The target is methylmalonyl-CoA epimerase from Candidatus Calescamantes bacterium.

Target sequence: MTAGFLPFSEHIGVAVNNLEEAEKKFEEVLGVKPSGRHRVETEGLTASFIWIGSTRIELLEPFSNDSAVKSFLEKRGEGIHHIAVQVDDFDRKLEELKNKGYRIIGPRIGATGKRVFFIHPKDFLGILLEIVEKGYREKTFEE

Starting minibinder: MDEKLFAGLSPEDRAEAEELWRNYEELSREALAEARDYDDGGDGELANTLAVAIRVHLAGEILAVRNR

All structures and outcomes here are computed predictions, not measurements, and real binding may differ.

## Mutant 1: A64L

What does A64L, a larger side chain late in the binder's second helix, do?

Result: The mutant is expected to be a much weaker binder. The alanine only grazes the target's W51, and with leucine the binder can no longer be placed reliably. There may be too little room here for a bulky residue.

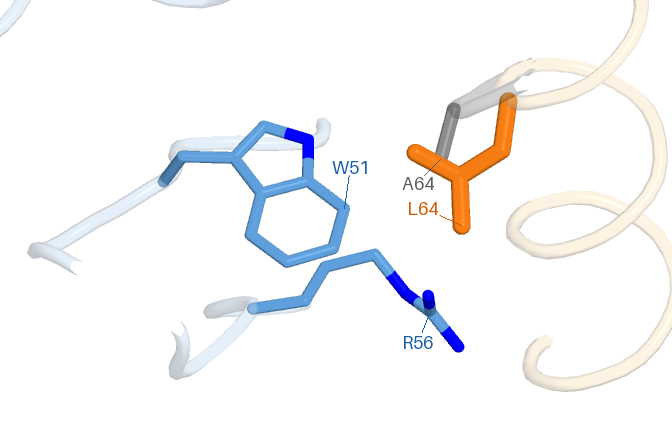
A64L beside target residues W51 and R56, with the old side chain in gray, the new one in orange and the target's residues in blue. In every panel, a dashed line is a polar contact in that particular model; the text counts only contacts that most of the models share.

## Mutant 2: L58V+G60A

How does the second helix take L58V+G60A, which shrinks one residue and enlarges another?

Result: The pair is predicted to impair binding. In the incumbent, still the starting design, L58 makes no consistent target contact, and G60 lightly brushes the target's F49 and R56. The mutant's placement is uncertain, and neither edit can be singled out.

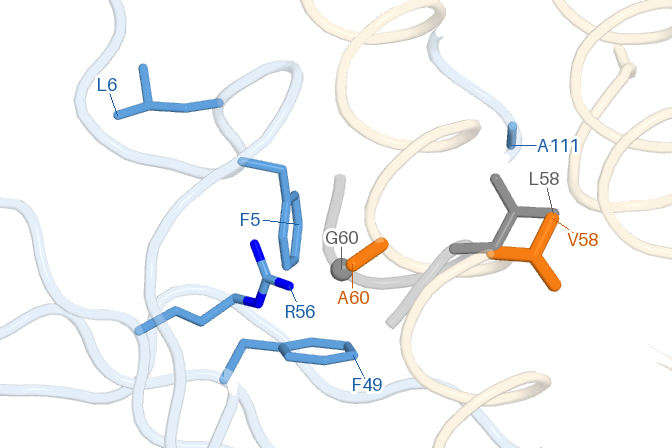
L58V+G60A with target residues F5, L6, F49, R56 and A111.

## Mutant 3: V52R

What happens when V52R puts a positive charge in the second helix?

Result: The modelled interface deteriorates sharply. The valine nestles among the target's E43, L45, V69 and H81, whereas arginine yields no convincing complex. A long, charged side chain probably fits this partly hydrophobic pocket poorly, even with a glutamate nearby.

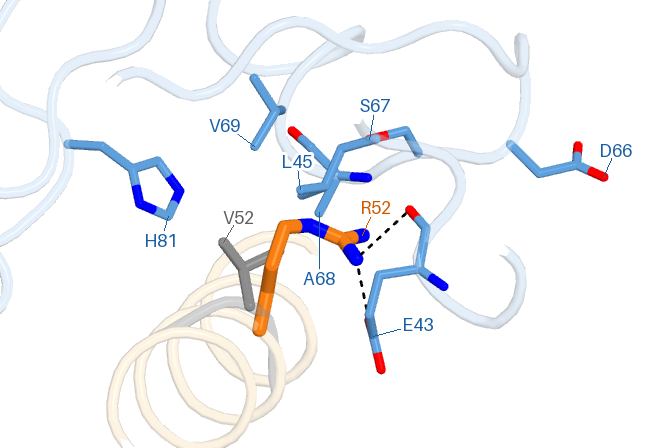
V52R among target residues E43, L45, V69 and H81.

## Mutant 4: D2E

Does D2E, one extra methylene in the binder's opening loop, matter?

Result: A weaker binder is expected. The aspartate rests against the target's H38 and hydrogen bonds to it. Glutamate keeps the charge but leaves the binding mode unresolved, suggesting that side-chain length matters in this design.

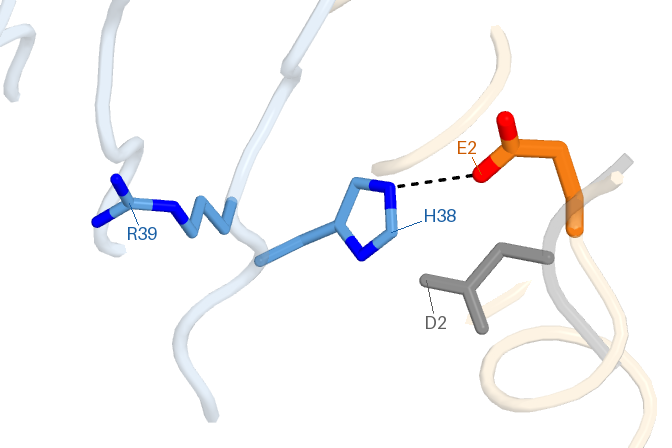
D2E near target residues H38 and R39.

## Mutant 5: E19Q+D40E

What comes of E19Q+D40E, in the first helix and the loop after it?

Result: Predicted binding is essentially unchanged, and the incumbent stays. Neither position engages the target consistently before or after, which may be why removing one charge and lengthening another side chain matter little.

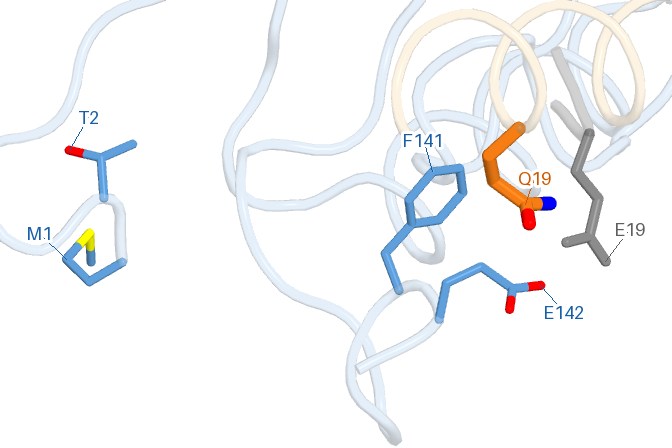
E19Q with target residues M1, T2, F141 and E142.

## Mutant 6: A53R

How does A53R, a long, charged replacement in the second helix, fare?

Result: The modelled interface is about as good as before, and the edit is not kept. Alanine touches the target's H82. Arginine also reaches the target's H11 and L128 and forms a salt bridge with its E130.

Elsewhere, the binder's N23 and L27 gain contacts while its D2, L50 and H57 lose some, so the changes may cancel.

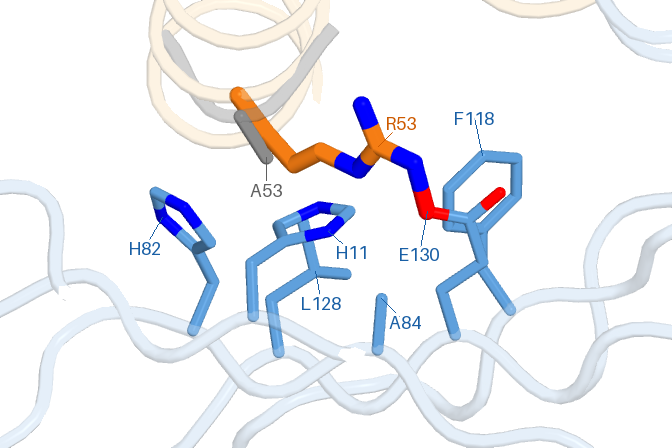
A53R among target residues H11, H82, L128 and E130.

## Mutant 7: N67I

What if N67I makes the end of the second helix more hydrophobic?

Result: This is predicted to impair binding severely. The asparagine has only a glancing contact with the target's S35, yet the isoleucine mutant cannot be docked with confidence. So slight a contact does not explain the loss.

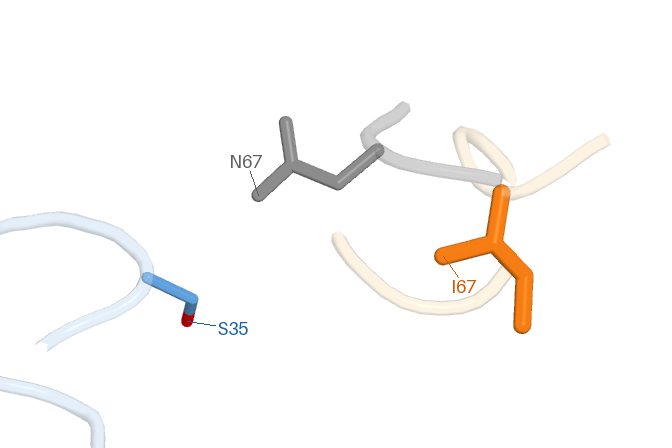
N67I laid onto the incumbent's pose, beside target residue S35.

## Mutant 8: Y38E+E45F

What follows from Y38E+E45F, which removes an aromatic ring from the first helix and adds one to the second?

Result: The modelled interface deteriorates. The binder's Y38 lies against the target's R103, I104, I105 and H120 and hydrogen bonds to the I104 backbone. The binder's E45 forms a salt bridge with the target's K75. The mutant has no dependable placement, and losing either interaction could be responsible.

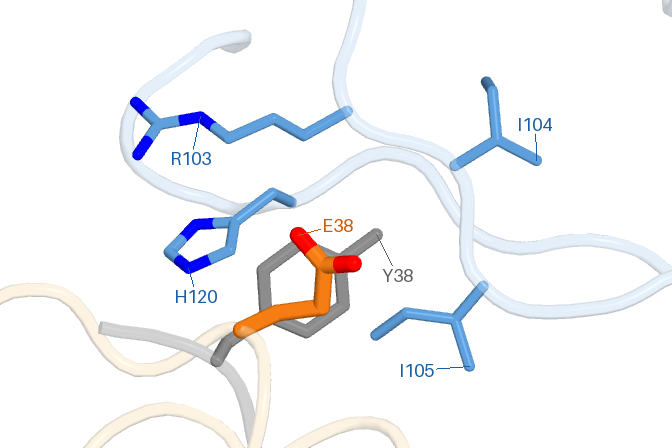
Y38E with target residues R103, I104, I105 and H120.

## Mutant 9: E34T+V65D

How does the binder respond to E34T+V65D, one edit in each helix?

Result: It is expected to be a far weaker binder, with no clear bound arrangement. In the incumbent, E34 touches the target's I105 and pairs with its R108, while V65 meets the target's L6. Threonine cannot form that salt bridge and aspartate is a poor partner for leucine, so either edit may contribute.

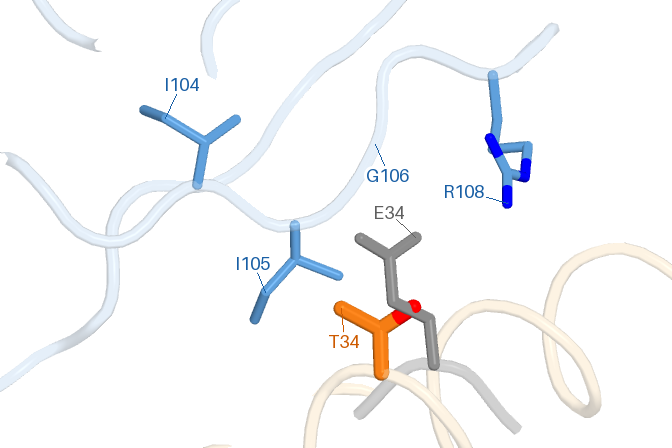
E34T with target residues I104, I105, G106 and R108.

## Mutant 10: A59D

What does A59D, an added acid in the second helix, do?

Result: The modelled interface improves greatly, and this mutant becomes the incumbent. Alanine simply rests on the target's H38, while aspartate hydrogen bonds to it, plausibly a better match for the polar histidine ring.

The binder's D2 lets go of that histidine, and its L20 moves from the target's L6 to T112. Binder N23 gains a hydrogen bond to the target's A111 backbone, and binder I54 meets the target's F118.

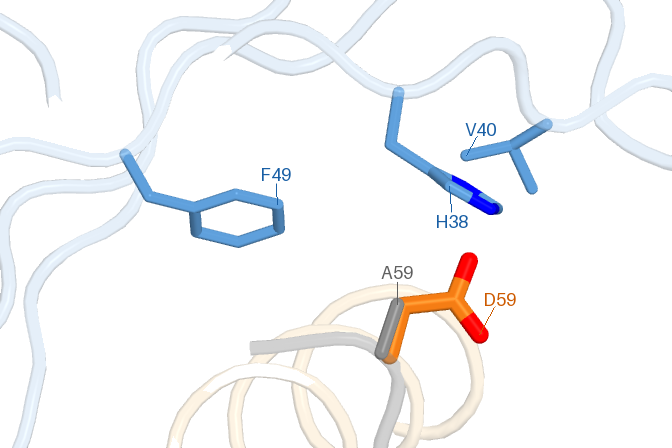
A59D beside target residues H38, V40 and F49.

## Mutant 11: L58Q

What happens when L58Q puts a polar residue next to the binder's new aspartate?

Result: A much weaker binder is expected. Leucine skims the target's A111, glutamine holds no lasting contact, and the binder's E61 slips off the target's T112. Nonpolar character may help here, though these small changes hardly account for the size of the drop.

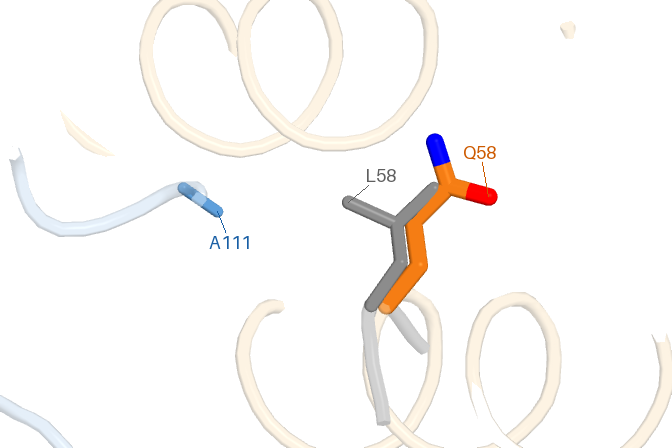
L58Q near target residue A111.

## Mutant 12: E61P

How does E61P, a proline within the second helix, play out?

Result: The edit is predicted to impair binding greatly. Proline keeps contact with the target's T112 and adds its L6, but gives up the salt bridge to its R56. The binder's V56 also loses the target's F49.

New contacts from the binder's H57 and V65 do not compensate. The lost charge pair and proline's disruption of helical hydrogen bonding are both plausible causes.

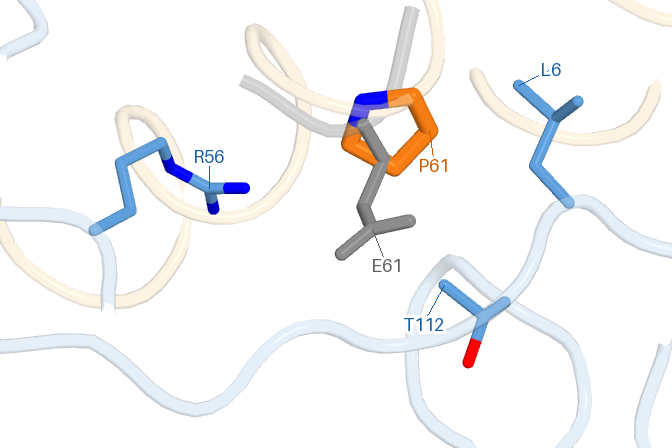
E61P with target residues L6, R56 and T112.

## Mutant 13: A31S

Does A31S, a hydroxyl added in the first helix, make a difference?

Result: It is predicted to improve binding and is carried forward. Alanine lightly touches the target's I105 and R108, and serine also grazes its F118. The binder's E34 now lies against the target's R108 as well. Serine shows no hydrogen bond to the target, so the benefit may be indirect.

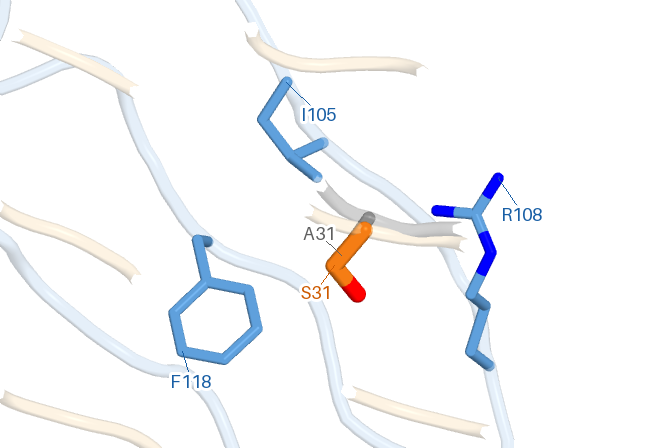
A31S near target residues I105, R108 and F118.

## Mutant 14: A64I

What does A64I, a branched residue late in the second helix, do to this incumbent?

Result: The modelled interface deteriorates badly. The alanine now sits against the target's W51, and isoleucine leaves the binder without a trustworthy placement. As with leucine earlier, crowding beside the tryptophan is a likely reason.

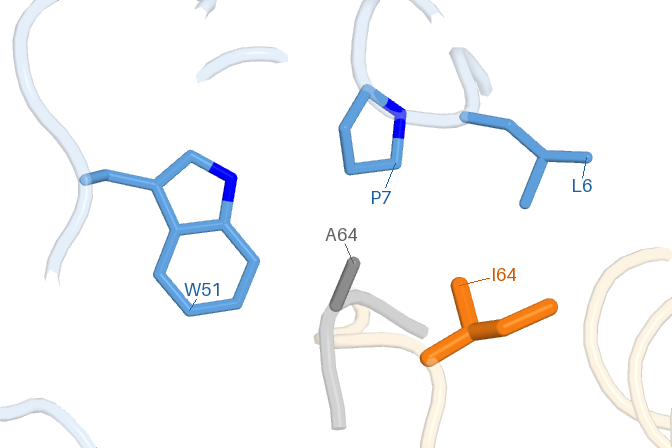
A64I laid onto the incumbent's pose, with target residues L6, P7 and W51.

## Mutant 15: L58V+G60A

How does L58V+G60A fare in a binder that carries A31S+A59D?

Result: This time the mutant is expected to be a stronger binder, and it becomes the incumbent. Valine contacts the target's A111, where leucine had no stable partner. Alanine settles against the target's F49 and R56, which glycine only brushed. The binder's V56 also gains the target's L45, and binder L63 gains the target's H38.

Alanine may fill a gap and steady the helix, but the two edits cannot be credited separately. The same pair scored against the starting design's predicted binding, so its effect appears to depend on the surrounding sequence.

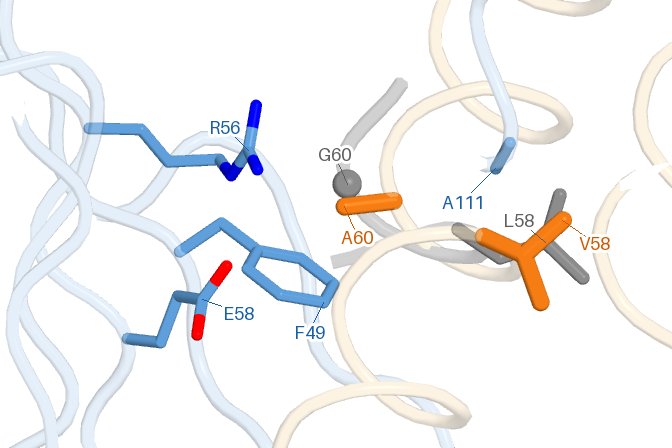
L58V+G60A with target residues F49, R56, E58 and A111.

## Mutant 16: S31A+A53L

What comes of S31A+A53L, restoring alanine in the first helix and adding bulk in the second?

Result: The combination is predicted to impair binding. Leucine extends beyond the target's H82 to its F118, L128 and E130, while binder position 31 loses its light touch on that phenylalanine. The binder's L27 and V56 part from the target's G110 and L45, respectively. Undoing the serine may explain the decline, and leucine's own effect is unresolved.

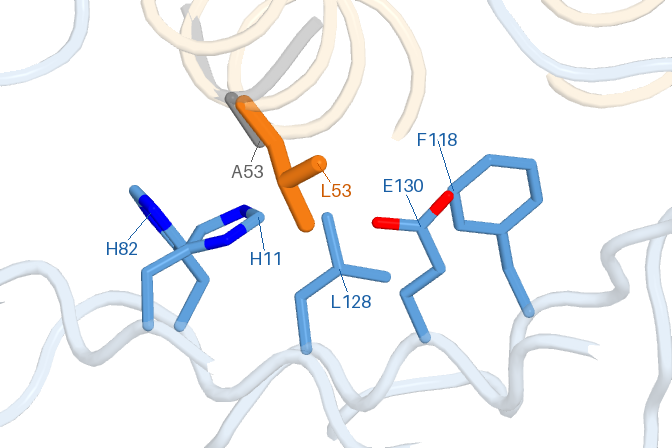
A53L among target residues H11, H82, F118, L128 and E130.

## Mutant 17: V58P

What if V58P swaps the second helix's new valine for proline?

Result: A far weaker binder is expected. The valine leans on the target's A111, and the proline version gives no well-defined complex. Lacking a backbone amide hydrogen, proline probably distorts the helix that carries much of the interface.

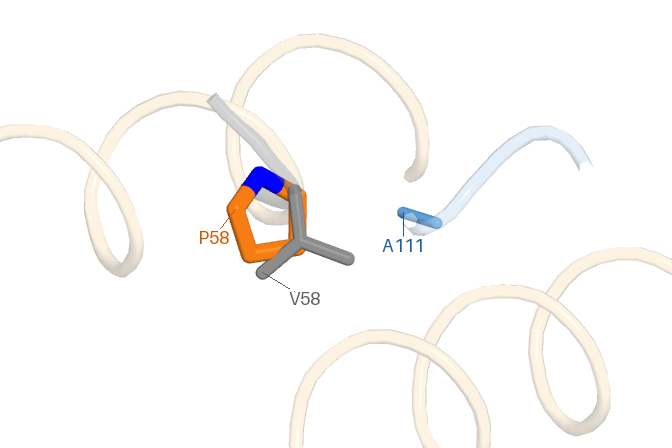
V58P beside target residue A111.

## Mutant 18: E19Q+R66A

What is the effect of E19Q+R66A, which removes a charge from each helix?

Result: The modelled interface holds roughly level, and the incumbent stays. Neither position has a persistent target contact in either design, which fits the lack of effect.

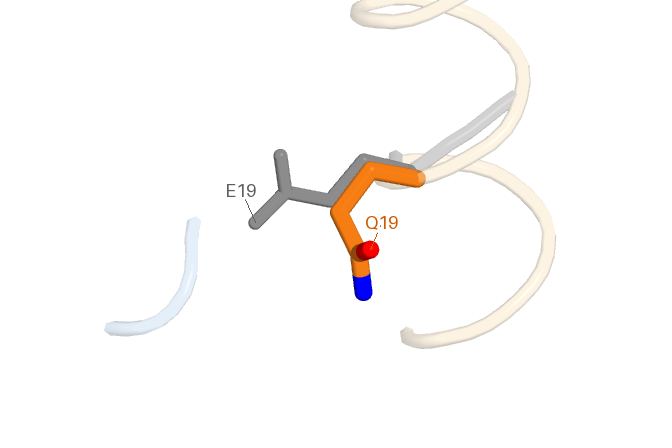
E19Q, with no target residue close enough to be drawn.

## What the predictions favor

The best design carries A31S+L58V+A59D+G60A. It is expected to be a much stronger binder than the start, and its interface is modelled with confidence.

Final sequence: MDEKLFAGLSPEDRAEAEELWRNYEELSRESLAEARDYDDGGDGELANTLAVAIRVHVDAEILAVRNR

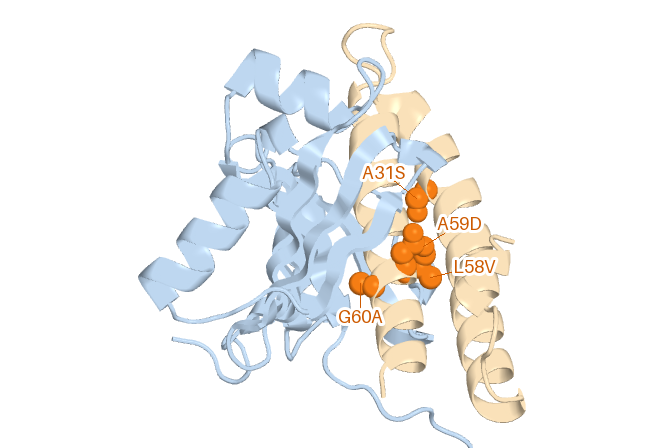
The final complex, with the target in pale blue, the binder in pale orange and side chains that differ from the start as orange spheres.

The predictions favor a largely hydrophobic face on the binder's second helix. Its L46, T49, L50 and I54 cover a target surface that includes I105, F118 and L128, while its V52 and V56 sit around the target's L45. Of these binder positions, only 52 is tested, and valine is strongly preferred to arginine.

Polar partners surround that face. The best supported is aspartate at binder position 59, hydrogen bonding to the target's H38. Binder acids also meet the target's positive charges: E30 and E34 with R108, D40 with K122, E45 with K75, and E61 with R56. On the first helix, Y38 lies along the target's R103 to I105, and serine is preferred to alanine at position 31. With S31 and D59 in place, the binder benefits from the compact nonpolar pair V58 and A60.

The predictions argue against bulky residues at binder position 64, proline at 58 or 61, glutamine at 58 and isoleucine at 67. Extra contacts alone are not enough: larger residues at binder position 53 reach more of the target, yet neither mutant carrying one is predicted to bind better.